The target was a biotin-requiring enzyme from Strongyloidea, possibly a single domain of it.

Target sequence: MQRPKEQKTDRKQHGAPMKGLIRDVKVKPGDQVKYSQTLFTVSAMKMEIGVKSKTAGTVKAVLFPAGTFVEAGDLVVLIDPR

Starting antibody Fv, numbered sequentially along each chain: VH: QVQLQQSGAELVKPGASVKLSCTPSGFSITSRYIQWVKQRPEQGLEWIGRIDPSKGDIKYDPKFQGKATITADTSSNTAYLQLSSLTSEDTAVYYCASGSPDKGLKSYFSYWGQGTTVTVSS VL: DIEMTQSPSSLGVSVGEKVTMSCKSSQNLRIPGSQIYLLAWYQQKPGQSPKLLIYWAVLNYSGVPDRFTGTGSGTDFTLTISSVKAEDLAVYYCQQLYKTPPTFGAGTKLELK

Folding the sequences together gives this model.
């Protein structure tokens, strides 16, 4: 199964920055988020990196739960800026 | 600039066969699936089948087994749909479609040809 | 086969209106272990071939305006046009890609009042 990948030029799409484990997902569909608000975290090699929203808006989708192993670029959270 | 160029309209008699072509520009057919879809007048879309030209792997909707034969010629970068034993039920527009090779869309219907009208009349 | 049921079959609108249309599948379209749904939406204008609008239920394909929004989960999916333009008058089809054969709905025709 091929997974959706983040399109870096689309501010609505938020993917994993690296290969690792989704440690925490801090949002759910319907939540309001602000620019730069942390949406989820990915851990690898004892590091944890937070992925921040590129836009204010409403969480449209969360594609994977915490505990999911991801590859770099895997799409995880989609924001509707409206 | 991706385009799927399909062969021209066909007017054929019942019982005959017809072979339709689909030639992409801007990509090799070996990089993705080529899909075939039927649309009867005033009706919806029906998937006929698809081919993976890199492997020669073909799948059909069971409703079209025995009616449709899907092939590809990688040297001419062209996929084909042959329809046999034509009846008035085969009068339709036939589309080819293909996916994008990246972003997990290889098996999707990202690009569509312009369609080929087949008219079966006595 | 997975049956795809679209409603309404046609819908009359004025330019500038918000419209929604429904697509229901006979089986869940979710990829296990995810919230990815293998559902696409297509637009077909009179005399033209279909064009991909939405894939994975929620993602706009390249070049598709933001006024088009796909939502839904499980078996229930919605296409929304936030402010209809005259150029949006078309038949809209949903399609599942979860199982072979990848079946289409019967379509929703969007017309001017």
């Amino acid at each position: 199964m091929q997974r959706p990948k983040e399109q870096k030029t689309d501010r609505k799409q938020h993917g994993a920055p690296m290969k690792g484990l989704i440690r925490d997902v801090k949002v759910k569909p319907g939540d309001q988020v602000k620019y730069s608000q942390t949406l989820f975290t990915v851990s690898a090699m004892k590091m944890e990196i937070g992925v921040k929203s590129k836009t204010a808006g409403t969480v449209k989708a969360v594609l994977f739960p915490a505990g999911t192993f991801v590859e770099a670029g895997d799409l995880v959270v989609l924001i509707d800026p409206r | 600039q991706v385009q799927l160029q399909q062969s021209g309209a066909e007017l054929v008699k019942p019982g005959a066969s017809v072979k339709l072509s689909c030639t992409p520009s801007g990509f090799s057919i070996t990089s993705r699936y080529i899909q075939w879809v039927k649309q009867r007048p005033e009706q919806g879309l029906e998937w006929i089948g698809r081919i993976d030209p890199s492997k020669g792997d073909i799948k059909y909707d069971p409703k079209f087994q025995g009616k449709a034969t899907i092939t590809a010629d990688t040297s001419s970068n062209t996929a084909y749909l042959q329809l046999s034993s034509l009846t008035s039920e085969d009068t339709a527009v036939y589309y080819c479609a293909s996916g994008s090779p990246d972003k997990g869309l290889k098996s999707y219907f990202s690009y569509w040809g312009q369609g080929t009208t087949v008219t079966v009349s006595s | 086969d997975i049956e795809m049921t679209q409603s309404p079959s046609s819908l009359g609108v004025s330019v500038g209106e918000k419209v929604t249309m429904s697509c229901k599948s006979s089986q869940n379209l979710r990829i296990p272990g995810s919230q990815i749904y293998l559902l696409a939406w297509y637009q077909q204008k009179p005399g033209q071939s279909p064009k991909l609008l939405i894939y994975w239920a929620v993602l706009n394909y390249s070049g598709v305006p933001d006024r088009f929004t796909g939502t839904g989960s499980g078996t229930d999916f919605t296409l929304t046009i936030s402010s209809v333009k005259a150029e949006d008058l078309a038949v809209y089809y949903c399609q599942q890609l979860y199982k072979t054969p990848p079946t289409f709905g019967a379509g929703t025709k969007l017309e001017l009042k």

All structures and effects on binding described here are a model's informed guesses, computed rather than measured.

## Mutant 1: light Y55L

The predicted grip of the light Y55L mutant on the target neither tightened nor loosened appreciably. The mutation replaced an aromatic framework residue just before CDR-L2 with a smaller aliphatic one. Neither the starting design nor the mutant could be placed reliably on the target, so there were no trustworthy contacts to compare. The starting design remained the running best.

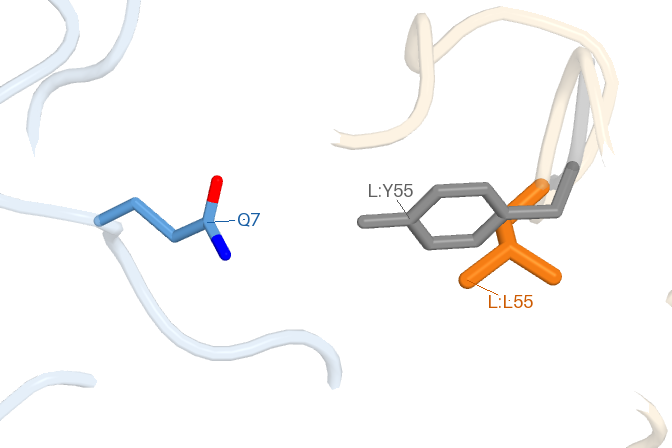
Light Y55L near target Gln7, with the old side chain in gray, the new one in orange and the target's residues in blue. In every panel, a dashed line is a polar contact in that particular model; the text goes by what most predictions agree on, which may be fewer bonds.

## Mutant 2: light S34I

The bottom line on light S34I was poorer predicted binding. A small, polar serine in CDR-L1 became a bulkier, β-branched hydrophobic residue. Such a swap can help when there is a greasy pocket to fill, but it can also crowd a loop or leave nonpolar surface exposed. With the binding mode still uncertain, contacts could not say what had happened, and light Ser34 was retained.

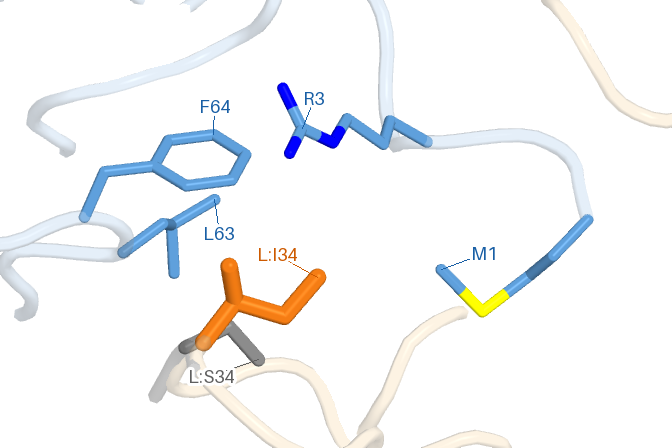
Light S34I with target Met1, Arg3, Leu63 and Phe64.

## Mutant 3: light V58T

As a result of light V58T, predicted affinity toward the target fell. Threonine has nearly the shape of valine but carries a hydroxyl in place of one methyl group, so this CDR-L2 mutation mainly changed polarity. One could infer that the position preferred a nonpolar side chain, though neither design had a dependable pose to support the idea. The mutation was dropped.

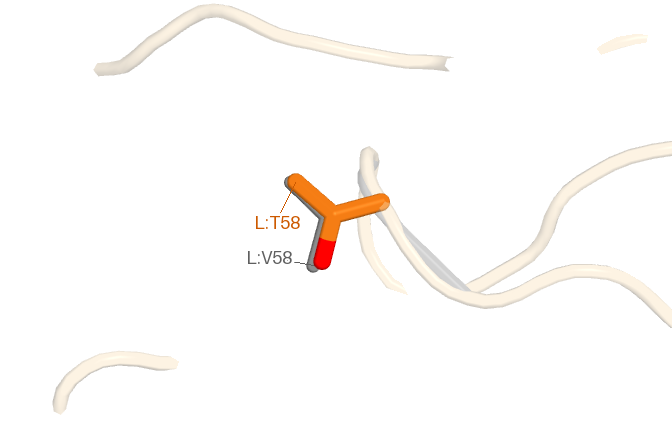
Light V58T, with the old binder laid onto the new pose and no target residue near enough to draw.

## Mutant 4: light S34N and Y55F

The mutant carrying light S34N and Y55F was expected to bind more weakly than the running best. Asparagine put a larger polar group in CDR-L1, while phenylalanine kept the framework ring but removed its hydroxyl. Again no reliable complex emerged. Since neither mutation was tested alone, the loss could not be assigned to one of them, and both were left behind.

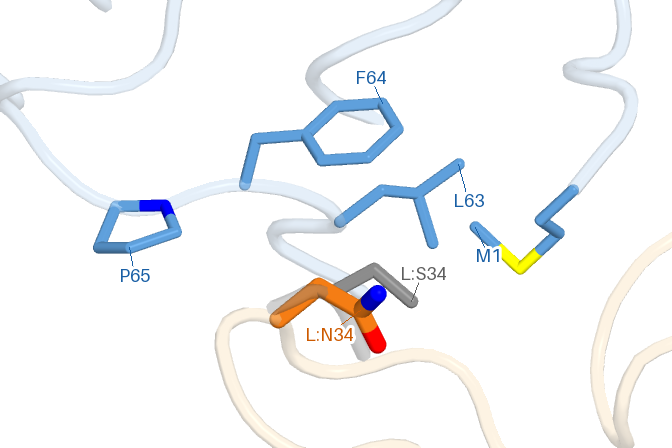
Light S34N with target Met1, Leu63, Phe64 and Pro65.

## Mutant 5: light S34K and Y55L

With light S34K and Y55L, the binder was predicted to engage the target less readily. There was still no settled pose to inspect, but an earlier mutant served as a control. Light Y55L alone had made little difference, which pointed to the long, positively charged lysine as the likelier cause. Hydrophobic, polar and charged replacements for light Ser34 had now all appeared in poorer mutants, and their shared feature was greater size. The starting design stayed the running best.

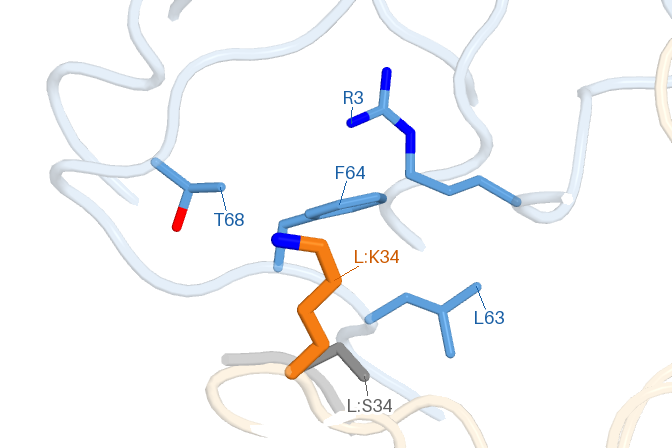
Light S34K with target Arg3, Leu63, Phe64 and Thr68.

## Mutant 6: heavy Y33P and S107L

The heavy Y33P and S107L mutant was a keeper, with better predicted binding. The complex now had a credible pose, yet neither heavy Pro33 in CDR-H1 nor heavy Leu107 in CDR-H3 made a consistent contact with the target. Direct contacts therefore did not explain the gain.

Proline restricts the backbone, and leucine can nestle against neighboring side chains, so either might have helped shape the loops. Their contributions could not be separated, and both entered the new running best.

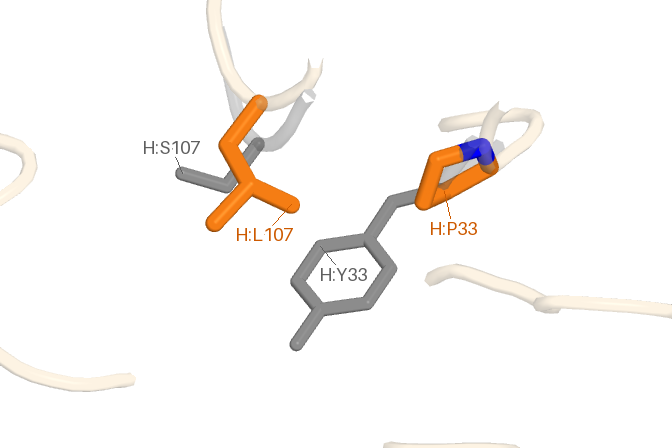
Heavy Y33P and S107L, with no target residue near enough to draw.

## Mutant 7: heavy G104P and light W56Q

With heavy G104P and light W56Q, the modelled grip on the target loosened sharply. In the running best, light Trp56 in CDR-L2 lay against target Gln2, Arg3 and Pro4, while heavy Gly104 in CDR-H3 only grazed target Gln2 and Arg3. The mutant could no longer be positioned with confidence.

Tryptophan offers a broad, flat face that suits a proline ring and the aliphatic stretches of glutamine and arginine, and a flexible amide is a poor substitute for it. Proline, meanwhile, forbids many backbone shapes open to glycine. Either mutation could have done the damage, and neither was kept.

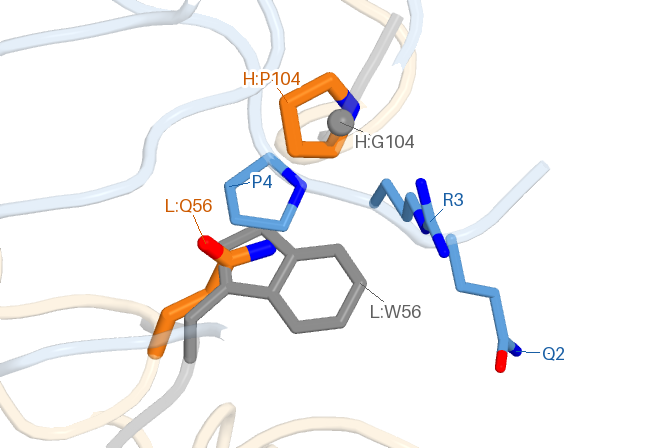
Light W56Q and heavy G104P with target Gln2, Arg3 and Pro4.

## Mutant 8: light Q35E and V58I

For light Q35E and V58I, the bottom line was improved predicted binding. In CDR-L1, light Gln35 had rested against target Leu63 and shared a backbone-to-backbone hydrogen bond with it, and glutamate preserved both interactions. In CDR-L2, light Val58 had made a backbone hydrogen bond to target Lys60 and leaned on target Lys60 and Leu78. Isoleucine kept the bond and the Leu78 contact, although packing against Lys60 was not seen in this model.

No new contact accounted for the gain. The extra carbon of isoleucine may have fitted target Leu78 more snugly, in keeping with the poorer showing of polar threonine. Glutamate may instead have complemented a target rich in lysine and arginine, though it formed no salt bridge. Both mutations were carried forward.

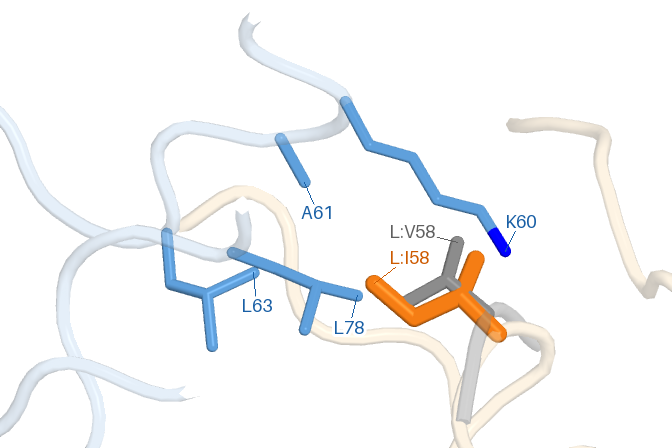
Light V58I with target Lys60, Ala61, Leu63 and Leu78.

## Mutant 9: light L38V

Light L38V brought a gain in predicted affinity toward the target. Leucine at this CDR-L1 position had made no lasting contact, whereas the shorter valine brushed target Met1. A nonpolar side chain is a natural partner for methionine, but so faint a touch was a thin explanation. Trimming the residue may also have let nearby loops or the target's N-terminus settle more comfortably. This mutant became the running best.

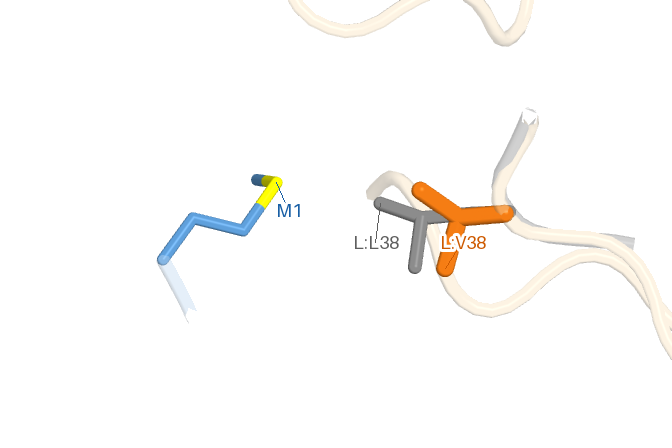
Light L38V with target Met1.

## Mutant 10: light W56L and L59W

The light W56L and L59W mutant was expected to bind far more weakly than the running best. Before these CDR-L2 mutations, light Trp56 had covered target Gln2, Arg3 and Pro4, and light Leu59 had sat against target Leu75 and Leu78. Afterward, no reliable pose remained.

The loop still held a tryptophan and a leucine at these positions, only in reverse order, so hydrophobicity alone was evidently not enough. Leucine may have been too small for the target's N-terminal stretch, or tryptophan too large for its leucine patch. Both mutations were discarded.

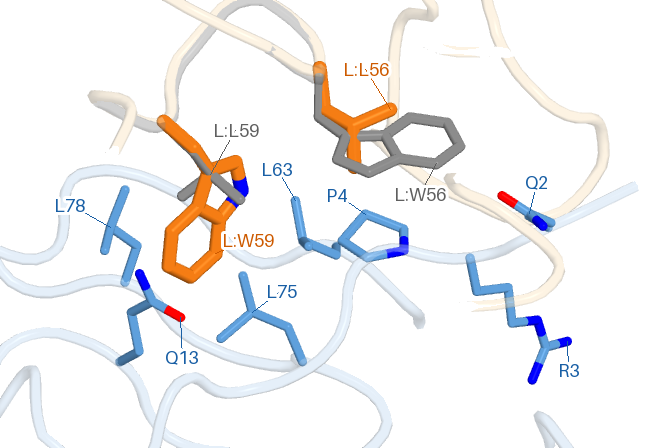
Light W56L and L59W laid onto the earlier design's pose, with target Gln2, Arg3, Pro4, Leu75 and Leu78 among the residues drawn.

## Mutant 11: light W56F and L59N

Given light W56F and L59N, the binder was predicted to engage the target much less readily. The same two contact patches were at stake, and the pose again became uncertain. Phenylalanine remained aromatic but offered less surface to target Gln2, Arg3 and Pro4. Asparagine is close to leucine in size, but its amide would find no hydrogen-bonding partner in the side chains of target Leu75 and Leu78. Either mismatch was plausible, and the running best was unchanged.

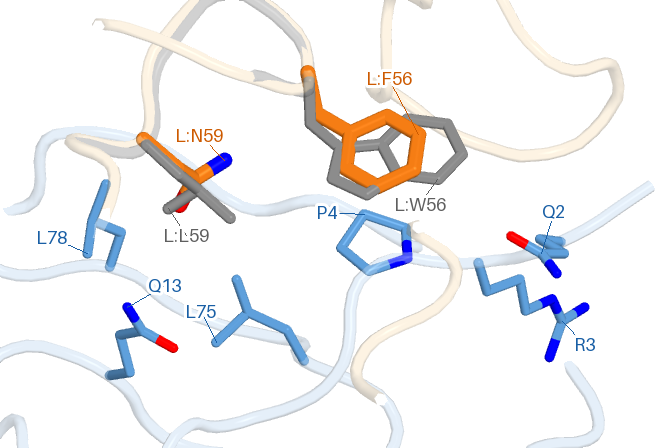
Light W56F and L59N laid onto the earlier design's pose, with target Gln2, Arg3, Pro4, Leu75 and Leu78 among the residues drawn.

## Mutant 12: light L59Y and Y98A

The light L59Y and Y98A mutant was one to drop, with much worse predicted binding. Light Tyr98 in CDR-L3 had only skimmed target Met1, while light Leu59 had been seated against target Leu75 and Leu78. The mutant had no well-defined pose.

The firmer contact made light L59Y the more obvious suspect, since a rigid, hydroxyl-tipped ring might not fit where leucine did. However, a residue with little target contact can still support the loops around it, so light Y98A could not be cleared.

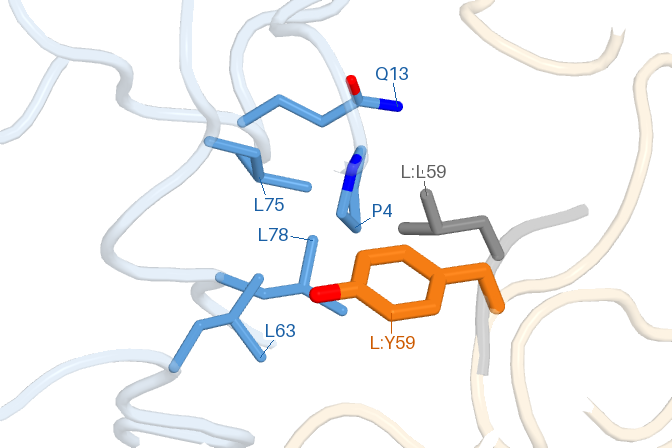
Light L59Y with target Pro4, Gln13, Leu63, Leu75 and Leu78.

## Mutant 13: heavy D102E

The computed grip of the heavy D102E mutant stayed about the same. Aspartate at this CDR-H3 position had no steady partner on the target. Glutamate, with the same charge and one more methylene, just reached target Gln7. Such a glancing polar contact probably offered little that water did not already provide, and heavy Asp102 stayed in the running best.

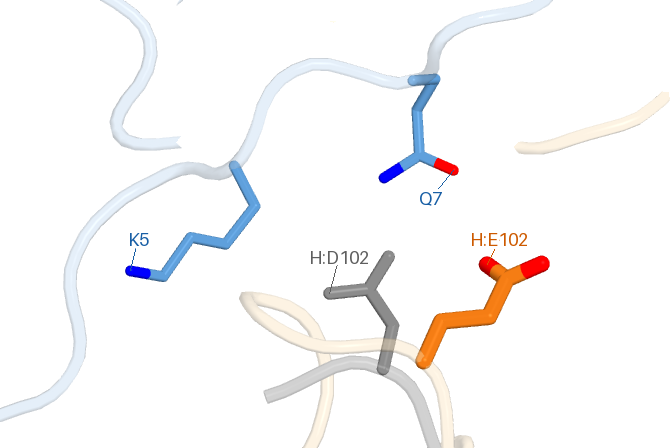
Heavy D102E with target Lys5 and Gln7.

## Mutant 14: heavy G99S

The bottom line on heavy G99S was better predicted binding. Neither glycine nor serine at the base of CDR-H3 touched the target consistently. The difference appeared farther along the loop, where heavy Leu107 now pressed against target Gln2. Serine allows fewer backbone conformations than glycine, so it may have steadied the loop in a shape that presented the leucine to the target. The mutation was carried into the running best.

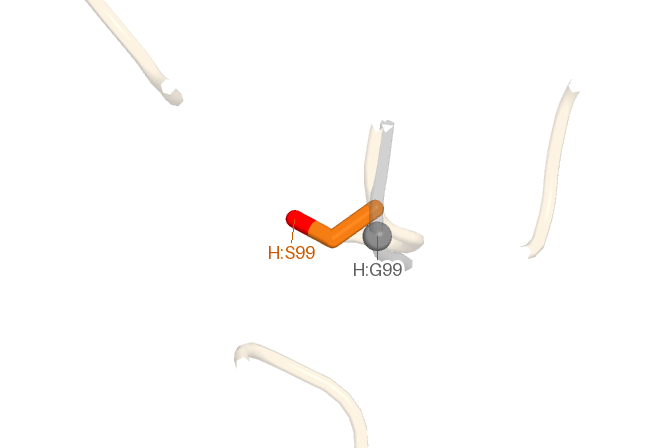
Heavy G99S, with no target residue near enough to draw.

## Mutant 15: heavy K106S and light L59W

As a result of heavy K106S and light L59W, a large amount of predicted affinity was lost. Heavy Lys106 in CDR-H3 had lain against target Gln2, a contact that short serine would struggle to reach, and light Leu59 had met target Leu75 and Leu78. The mutant could not be docked convincingly.

Light L59W had now appeared in two much poorer mutants with different companion mutations. That strengthened the suspicion that tryptophan did not suit the leucine patch, without proving it. Neither mutation was kept.

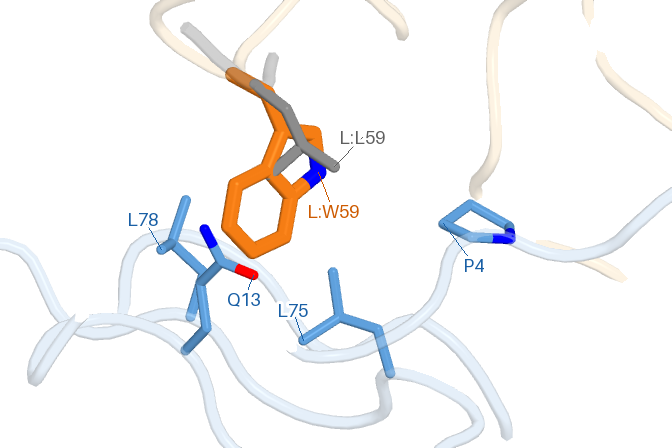
Light L59W with target Pro4, Gln13, Leu75 and Leu78.

## What the predictions favored

The best design overall was mutant 14, which carried heavy Y33P, G99S and S107L together with light Q35E, L38V and V58I. It was predicted to bind far better than the starting design, and its modelled interface was well defined.

Final sequence: VH: QVQLQQSGAELVKPGASVKLSCTPSGFSITSRPIQWVKQRPEQGLEWIGRIDPSKGDIKYDPKFQGKATITADTSSNTAYLQLSSLTSEDTAVYYCASSSPDKGLKLYFSYWGQGTTVTVSS VL: DIEMTQSPSSLGVSVGEKVTMSCKSSQNLRIPGSEIYVLAWYQQKPGQSPKLLIYWAILNYSGVPDRFTGTGSGTDFTLTISSVKAEDLAVYYCQQLYKTPPTFGAGTKLELK

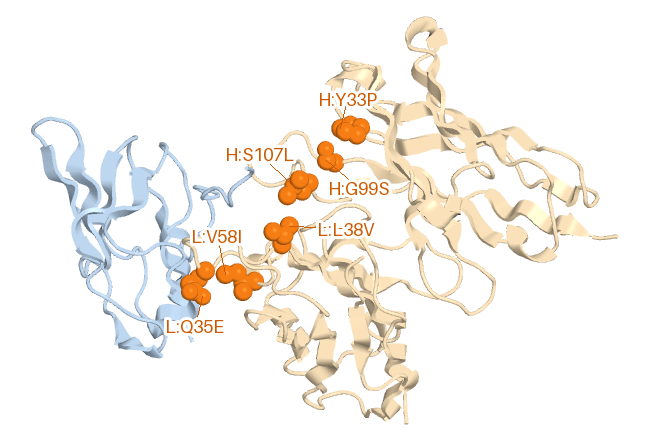
The whole final complex, with the target in pale blue, the binder in pale orange and the side chains that differ from the start as orange spheres.

The predictions favored a binder that met the target's N-terminal stretch with broad or long side chains. Light Trp56 covered target Gln2, Arg3 and Pro4, and light Ile31 met target Met1. From CDR-H3, heavy Lys106 and Leu107 lay against target Gln2, and heavy Lys103 against target Lys5. Behind these contacts, serine was preferred to glycine at heavy 99 and valine to leucine at light 38, probably for indirect reasons.

The target's hydrophobic surface was matched mainly by medium-sized aliphatic residues. Light Leu59 sat on target Leu75 and Leu78, light Ile58 on target Leu78 and, in the final model, Lys60, and light Ile36 on target Pro4, Leu63 and Phe64. A small serine at light 34 suited the spot beside target Phe64. Polar anchors completed the interface: backbone hydrogen bonds ran from light Glu35 to target Leu63 and from light Ile58 and Gly70 to target Lys60, and light Asp66 formed a salt bridge with target Lys12.

The predictions argued against enlarging light Ser34 or making light 58 polar, although that evidence came from designs with uncertain poses. The steepest losses all involved replacing light Trp56 or Leu59, always alongside another mutation. On that evidence, the safest course was to keep a large aromatic face at light 56 and a leucine at light 59, avoiding both bulky rings and polar groups against the target's leucine patch.